The binder, a 113-residue nanobody, covered a mostly helical surface on an EthD domain-containing protein from Burkholderiales. This surface mixed aliphatic side chains with small residues and had a glutamate near each end. All structures and binding effects described here were computed, and none was measured.

Target sequence: MFKIIYCIRKKAGLTREQFLSHWLGVHGPIVVENQAVLRIARYVQTAPLEHDFSARVERRGVLDPAYDGVAELYWADETDFRHAFADGEALRIQKILADDERNFVDHAGSARWISREIVAVPCAPTR

Starting nanobody: QVQLVESGGGLVQPGRSLRLSCAASGYIFKFFALAWYRQAPGKQRELVASILANGYTKYADSVKGRFTISRDNGKNTVYLQMNSLKPEDTAVYYCNVYGTDYWGQGTQVTVSS

The predicted pose of the binder on its target:
Amino acid sequence: MFKIIYCIRKKAGLTREQFLSHWLGVHGPIVVENQAVLRIARYVQTAPLEHDFSARVERRGVLDPAYDGVAELYWADETDFRHAFADGEALRIQKILADDERNFVDHAGSARWISREIVAVPCAPTR
Amino acid sequence: QVQLVESGGGLVQPGRSLRLSCAASGYIFKFFALAWYRQAPGKQRELVASILANGYTKYADSVKGRFTISRDNGKNTVYLQMNSLKPEDTAVYYCNVYGTDYWGQGTQVTVSS
Repeated sequence: MFKIIYCIRKKAGLTREQFLSHWLGVHGPIVVENQAVLRIARYVQTAPLEHDFSARVERRGVLDPAYDGVAELYWADETDFRHAFADGEALRIQKILADDERNFVDHAGSARWISREIVAVPCAPTR
Repeated sequence: QVQLVESGGGLVQPGRSLRLSCAASGYIFKFFALAWYRQAPGKQRELVASILANGYTKYADSVKGRFTISRDNGKNTVYLQMNSLKPEDTAVYYCNVYGTDYWGQGTQVTVSS
């Protein structure tokens, strides 16, 4: 599978609640509604939890500010990936998504890249 | 884990009103877009209304002007106010976290004389 990882820092001046409300509740729906045009096979939004173990887990990392979320976008193959970045309608949707990001993303503080997964420990089968 | 429980369905006469409620349990209700779907016997499930986290709403053409979706984040609840009910509104109504596979069990609405 082709994959984009998008590590997101929230736009300055937003609270965590404002960021999550827009990212999960406004931006995410746009991606879902246009999944077929973009040929996305899987879309995952991962947000940090408020957890009593957070400080313990975070002791290994010193990123200030930390990322506020991670998006993962998957395509079944390179053909579907290339379609998302070449097809006229797909490009129009990507512009809508990019413009919406101006409401909640600090682009200078965020990073995204093309990647692949190496599965070292597979998921157990669900019964 | 998000759980959704619908209530407020029932049997009503044409032209009357019902208000459906969907109580959510789980930790981030207020951040999600929420939706009501319905499924009549022998038909595919269809989107009735959606409400984004910022309050923006959308409606199926068949219910515009008659149905109103709203949310109360303090109560973790989404509502569907259904006015001027018609027999063709008869269906099981489902609450959904929009764009996800999180569904309630459904509540039956029957509109008949």

Residues are numbered sequentially along each chain, without an antibody numbering scheme. The covered surface ran from target E17 through L20, S21, L24, G25, V26 and P29 to E33, with L49 also touched. The nanobody's CDR1 loop lay mainly over the first half of this stretch, CDR2 spanned the middle and reached E33, and CDR3 met the far end. Each variant was made from the running best, initially the starting nanobody, and compared with it.

## Variant 1: Y98E

Y98, in CDR3, packed against target P29 and hydrogen-bonded to E33. Replacing it with glutamate was predicted to impair binding, and the variant could not be placed reliably on the target. The change probably both removed a ring that suited the proline and brought a negative charge close to E33.

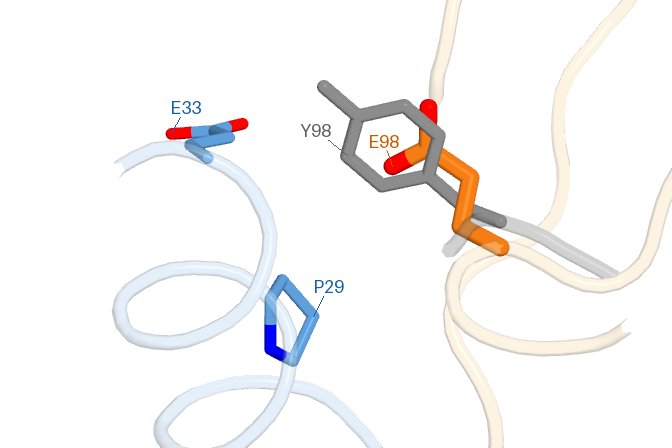
Y98E, overlaid on the earlier pose, is shown with target P29 and E33, with the old side chain gray, the new one orange and target residues blue. Here and below, any dashes link polar atoms that lie close in one sampled model; the text goes by what most predictions agree on, which may be fewer bonds.

## Variant 2: F31I/A53Q/N54F

In CDR1, F31 lay against target E17, L20, S21 and L24. In CDR2, A53 touched S21 and G25, and N54 rested on V26. Both F31 and A53 formed backbone hydrogen bonds with G25. The variant was predicted to bind worse, and its position on the target was uncertain. Larger CDR2 side chains may have crowded the helix, but no single change could be blamed.

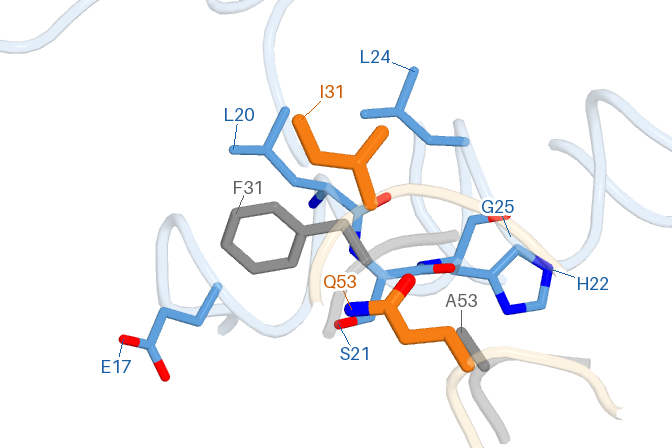
F31I and A53Q are overlaid on the earlier pose beside target E17, L20, S21, H22, L24 and G25.

## Variant 3: Y98G

This change removed the CDR3 side chain that touched target P29 and E33. It was expected to hurt, and no dependable binding arrangement emerged. Since glycine adds no charge, the result suggested that the tyrosine's packing and hydrogen bond were valuable in themselves.

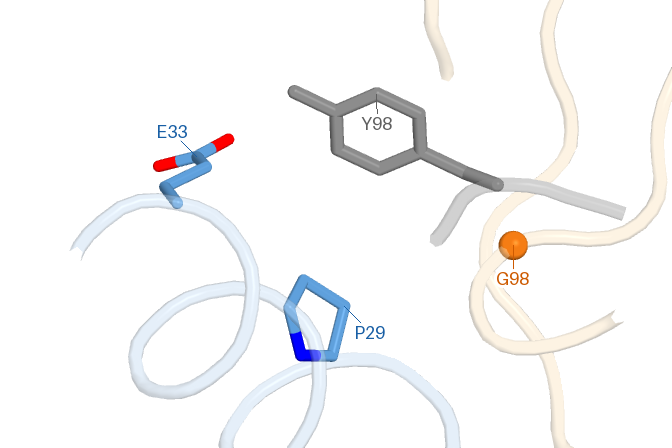
Y98G is overlaid on the earlier pose near target P29 and E33.

## Variant 4: F31W

Tryptophan replaced the CDR1 phenylalanine that covered target E17, L20, S21 and L24. Binding was predicted to be worse, with no well-defined complex. The larger ring may have been hard to accommodate while the backbone stayed close enough to bond with G25.

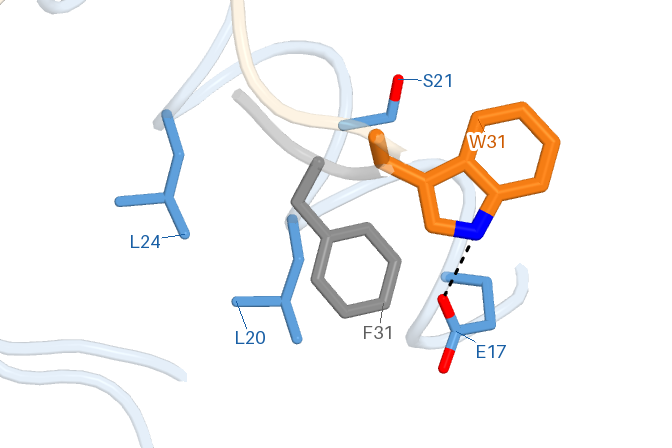
F31W is shown with target E17, L20, S21 and L24.

## Variant 5: F32Q/L52F/G99D

F32 in CDR1 packed against target L24, L52 in CDR2 covered V26 and P29, and G99 in CDR3 grazed target V32. Together the changes were predicted to impair binding, and the model settled on no clear orientation. Polar groups beside hydrophobic residues, or a ring too large for the leucine's site, could each have contributed.

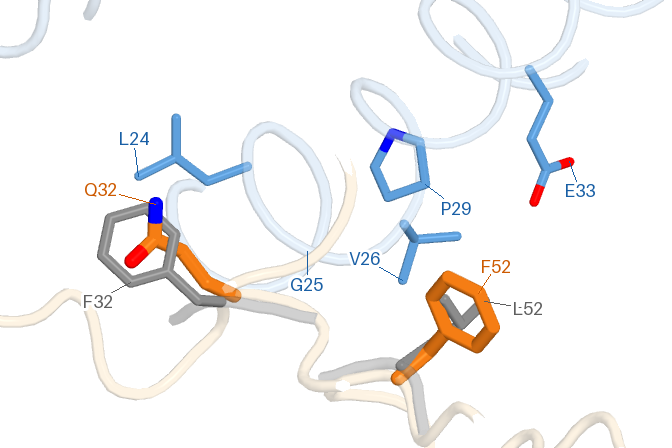
L52F and F32Q are overlaid on the earlier pose with target L24, G25, V26, P29 and E33.

## Variant 6: A53G

A53 sat against target S21 and G25, with its backbone bonded to G25. Removing its methyl group was expected to hurt, and the resulting complex was too uncertain to interpret. Glycine can still make backbone hydrogen bonds, so lost packing or a more flexible CDR2 was the likelier cause.

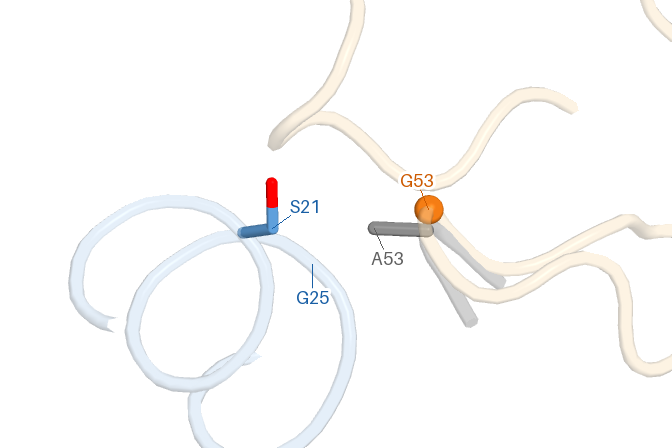
A53G is overlaid on the earlier pose next to target S21 and G25.

## Variant 7: F31L

Leucine took the place of the CDR1 ring that spanned target E17, L20, S21 and L24. Predicted binding was about the same, and the change was not kept. L31 retained L20, S21 and the backbone bond to G25 but no longer reached E17 or L24, while binder Y27 lost touch with target L49. The ring's wider reach therefore appeared dispensable.

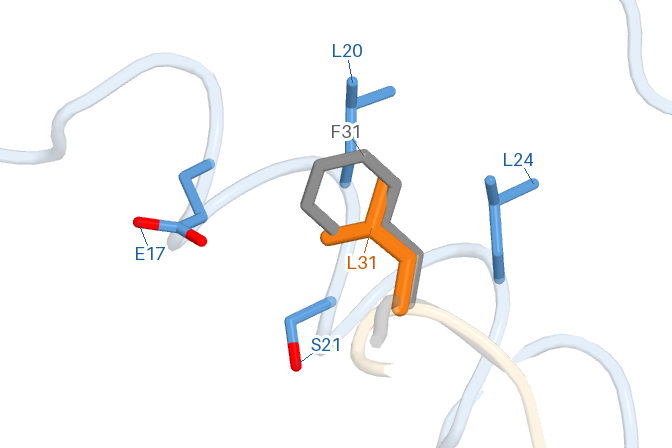
F31L is shown among target E17, L20, S21 and L24.

## Variant 8: K58M

K58, in CDR2, formed a salt bridge with target E33. The methionine variant was predicted to bind worse and lacked a trustworthy placement. Methionine is similarly long and flexible but uncharged, which pointed to the positive charge as the useful feature.

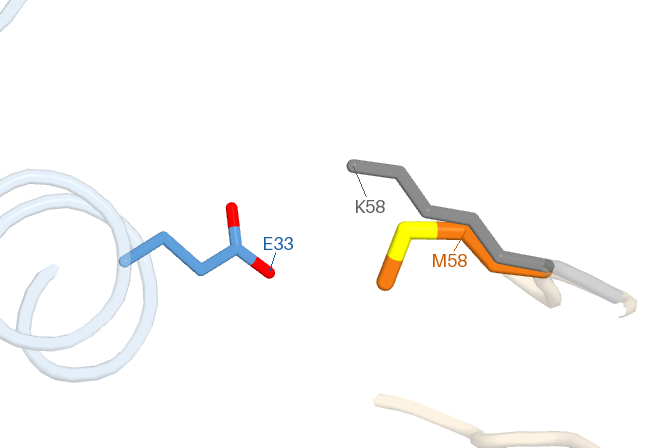
K58M is overlaid on the earlier pose beside target E33.

## Variant 9: L52I

L52 rested on the hydrophobic pair V26 and P29 of the target. Exchanging it for its isomer was predicted to impair binding, and the mode of binding was left unresolved. Isoleucine is equally large but branches nearer the backbone, so this site probably depended on shape as well as hydrophobicity.

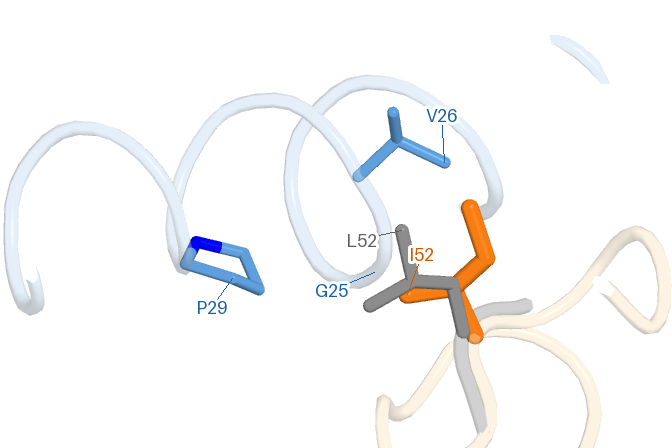
L52I is overlaid on the earlier pose with target G25, V26 and P29.

## Variant 10: I28Q

I28, in CDR1, made only slight contact with target L24. Glutamine here was expected to hurt, and it yielded no reliable model of the complex. So small a contact did not explain the result, although the isoleucine may have helped to shape the loop.

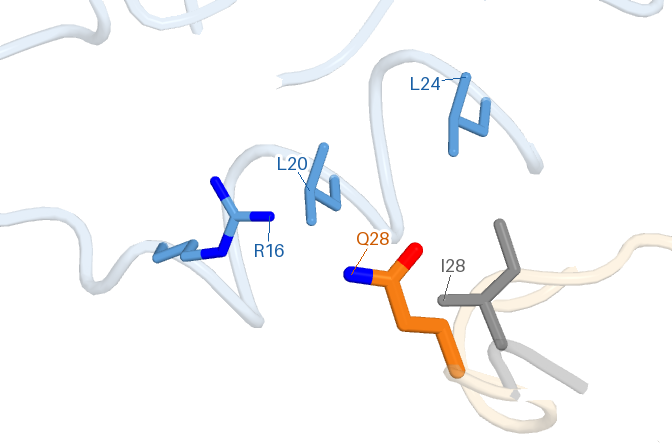
I28Q is overlaid on the earlier pose near target R16, L20 and L24.

## Variant 11: F31M/L52R/Y98H

These changes touched every CDR: F31 over target E17, L20, S21 and L24, L52 over V26 and P29, and Y98 against P29 and E33. The combination was predicted to bind worse, with its placement in doubt. A charge at the hydrophobic leucine site and a shorter ring facing E33 were plausible causes, though neither was isolated. The starting nanobody remained the running best.

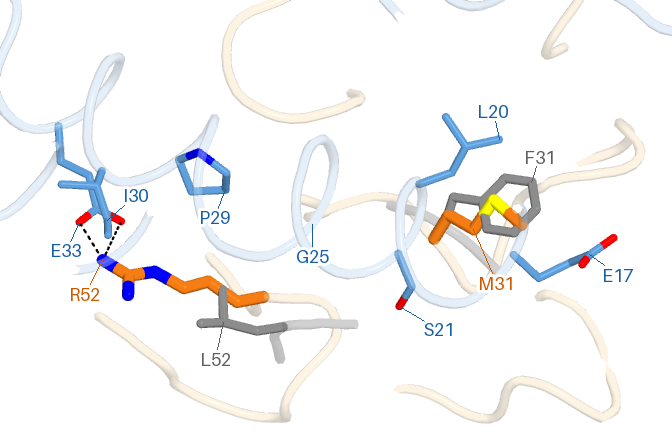
F31M and L52R are shown with target E17, L20, S21, G25, P29, I30 and E33.

## Variant 12: F31V

Valine replaced the phenylalanine lying on target E17, L20, S21 and L24. This change was predicted to improve binding, and the variant became the running best. V31 kept L20, S21 and the backbone bond to G25. A compact side chain may have let CDR1 sit more comfortably on the helix, but leucine had made the same contacts without a gain, so contacts alone did not explain the advantage.

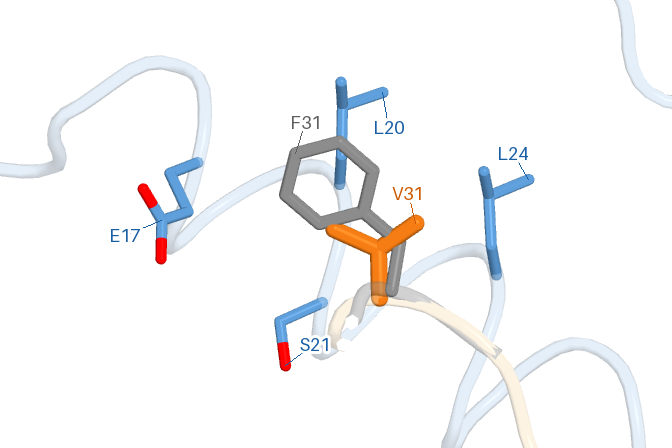
F31V is shown against target E17, L20, S21 and L24.

## Variant 13: A53T

A53 packed against target S21 and G25 and shared a backbone hydrogen bond with G25. Threonine in its place was expected to help, and it joined V31 in the running best. T53 preserved the G25 interactions and hydrogen-bonded to both the side chain and the backbone of S21. Its hydroxyl apparently suited this polar spot at little cost in bulk. The gain came despite the loss of a salt bridge between binder K30 and target E17.

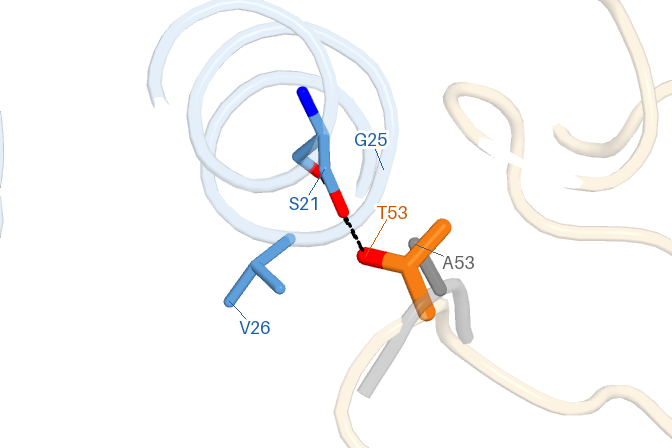
A53T is shown with target S21, G25 and V26.

## Variant 14: T53L

Leucine was substituted for the threonine that hydrogen-bonded to target S21 and lay on G25. The variant was predicted to bind far worse, and no convincing complex was obtained. Leucine lacks a hydroxyl and was probably too large for a position where the two backbones met.

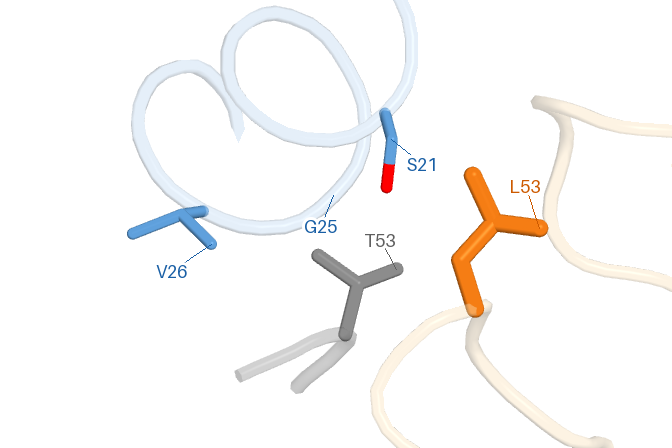
T53L is shown beside target S21, G25 and V26.

## Variant 15: I28F/V31Y/T100Y

In the running best, V31 touched target L20 and S21 and bonded to G25, whereas I28 in CDR1 and T100 in CDR3 had no consistent contact. Introducing aromatic rings at all three was predicted to impair binding greatly.

The new side chains nevertheless touched the target widely. F28 reached L20, L24, A47 and L49, and Y31 covered E17, L20, S21 and L24 while keeping its G25 bond. Y100 packed against target G28 and P29 and hydrogen-bonded to Q45 and the L24 backbone. Binder Y27 regained L49, and K30 regained its salt bridge with E17.

However, the nanobody shifted. T53 lost its backbone bond to G25, L52 left P29, and binder A33 lost contact with G25. The added bulk seemed to have traded central contacts for peripheral ones, though the individual changes could not be separated.

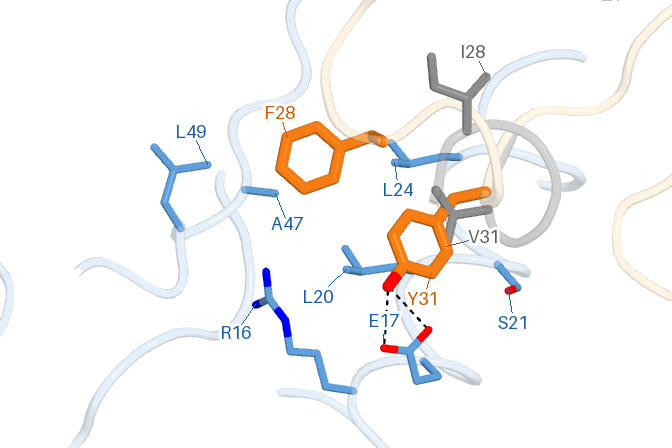
V31Y and I28F are shown with target R16, E17, L20, S21, L24, A47 and L49.

## Variant 16: V31H

V31 sat on target L20 and S21, with its backbone bonded to G25. With histidine there, binding was predicted to be far worse, and the nanobody had no well-supported position. A larger, polar ring probably fitted poorly against L20.

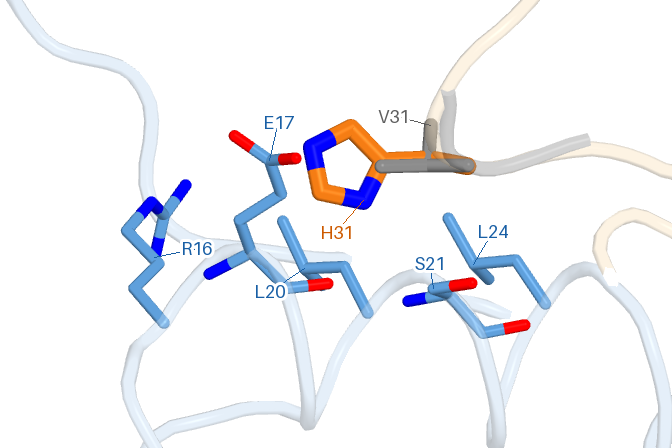
V31H is overlaid on the earlier pose with target R16, E17, L20, S21 and L24.

## Variant 17: N54M

N54, in CDR2, packed against target V26. Methionine was expected to hurt considerably, and the complex could not be modelled with confidence. The contact did not account for this, since methionine should be chemically compatible with valine. Asparagine, which often favors turns, may have supported the loop beside T53.

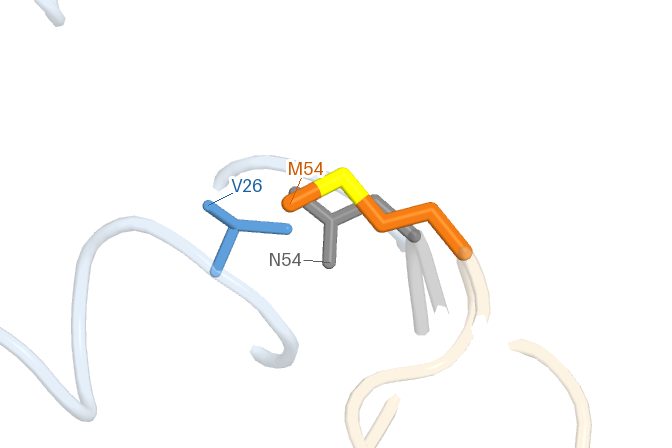
N54M is overlaid on the earlier pose next to target V26.

## Variant 18: G99A

G99, in CDR3, only brushed target V32. Adding a methyl group left predicted binding essentially unchanged, and the running best stayed as it was. A99 packed against P29 and V32, so there was evidently room for it, but the extra contact brought no clear benefit.

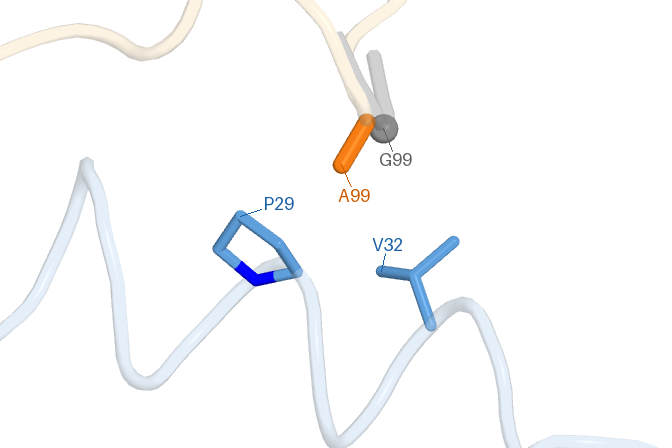
G99A is shown with target P29 and V32.

## Variant 19: Y56T/G99A/T100Y

Neither Y56 in CDR2 nor T100 in CDR3 touched the target consistently, and G99 just reached target V32. This variant was predicted to bind better, and all three changes were carried forward. A99 packed against V32, Y100 lightly touched L24 and Q45, and T56 made no lasting contact. Because G99A alone had been neutral, the gain probably involved the other changes or the combination, but these modest contacts did not identify its source.

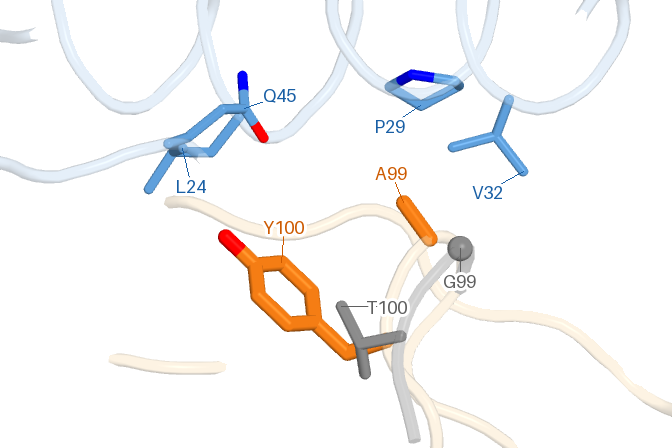
T100Y and G99A are shown with target L24, P29, V32 and Q45.

## The final design

The best design overall was variant 19, which differed from the start by F31V/A53T/Y56T/G99A/T100Y. It was predicted to bind far better than the starting nanobody, with moderate confidence in the modelled interface. In this complex, binder K30 packed against target E17, and its backbone hydrogen-bonded to S21.

Final nanobody: QVQLVESGGGLVQPGRSLRLSCAASGYIFKVFALAWYRQAPGKQRELVASILTNGTTKYADSVKGRFTISRDNGKNTVYLQMNSLKPEDTAVYYCNVYAYDYWGQGTQVTVSS

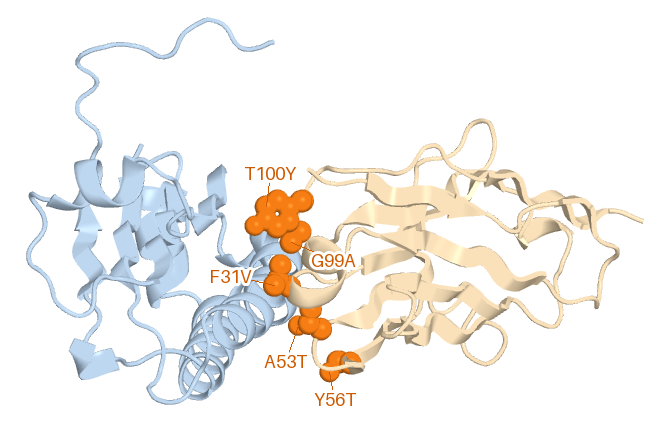
The whole final complex is shown with the target pale blue, the binder pale orange and the side chains that differ from the start as orange spheres.

## What the target wants from a binder

The predictions favored a close fit around target G25, with backbone hydrogen bonds from binder positions 31 and 53. Position 31 did best with a compact hydrophobic side chain, valine, against L20 and S21. Position 53 did best with threonine, which was small and could hydrogen-bond to S21.

Around this center, the predictions favored keeping L52 on target V26 and P29, N54 beside V26, and I28 in CDR1. Target E33 was best met by the positive charge of K58 and the hydrogen bond of Y98, whose ring also covered P29. F32 remained on target L24 but was never changed alone, and T56, A99 and Y100 were supported only as a set.

The changes to avoid were tryptophan or histidine at position 31, glycine or leucine at 53, isoleucine at 52, methionine at 54, glutamine at 28, and removal of either partner of E33. Broader contact was not in itself an advantage: the aromatic combination that widened the interface while moving the nanobody off its central contacts was predicted to bind far worse.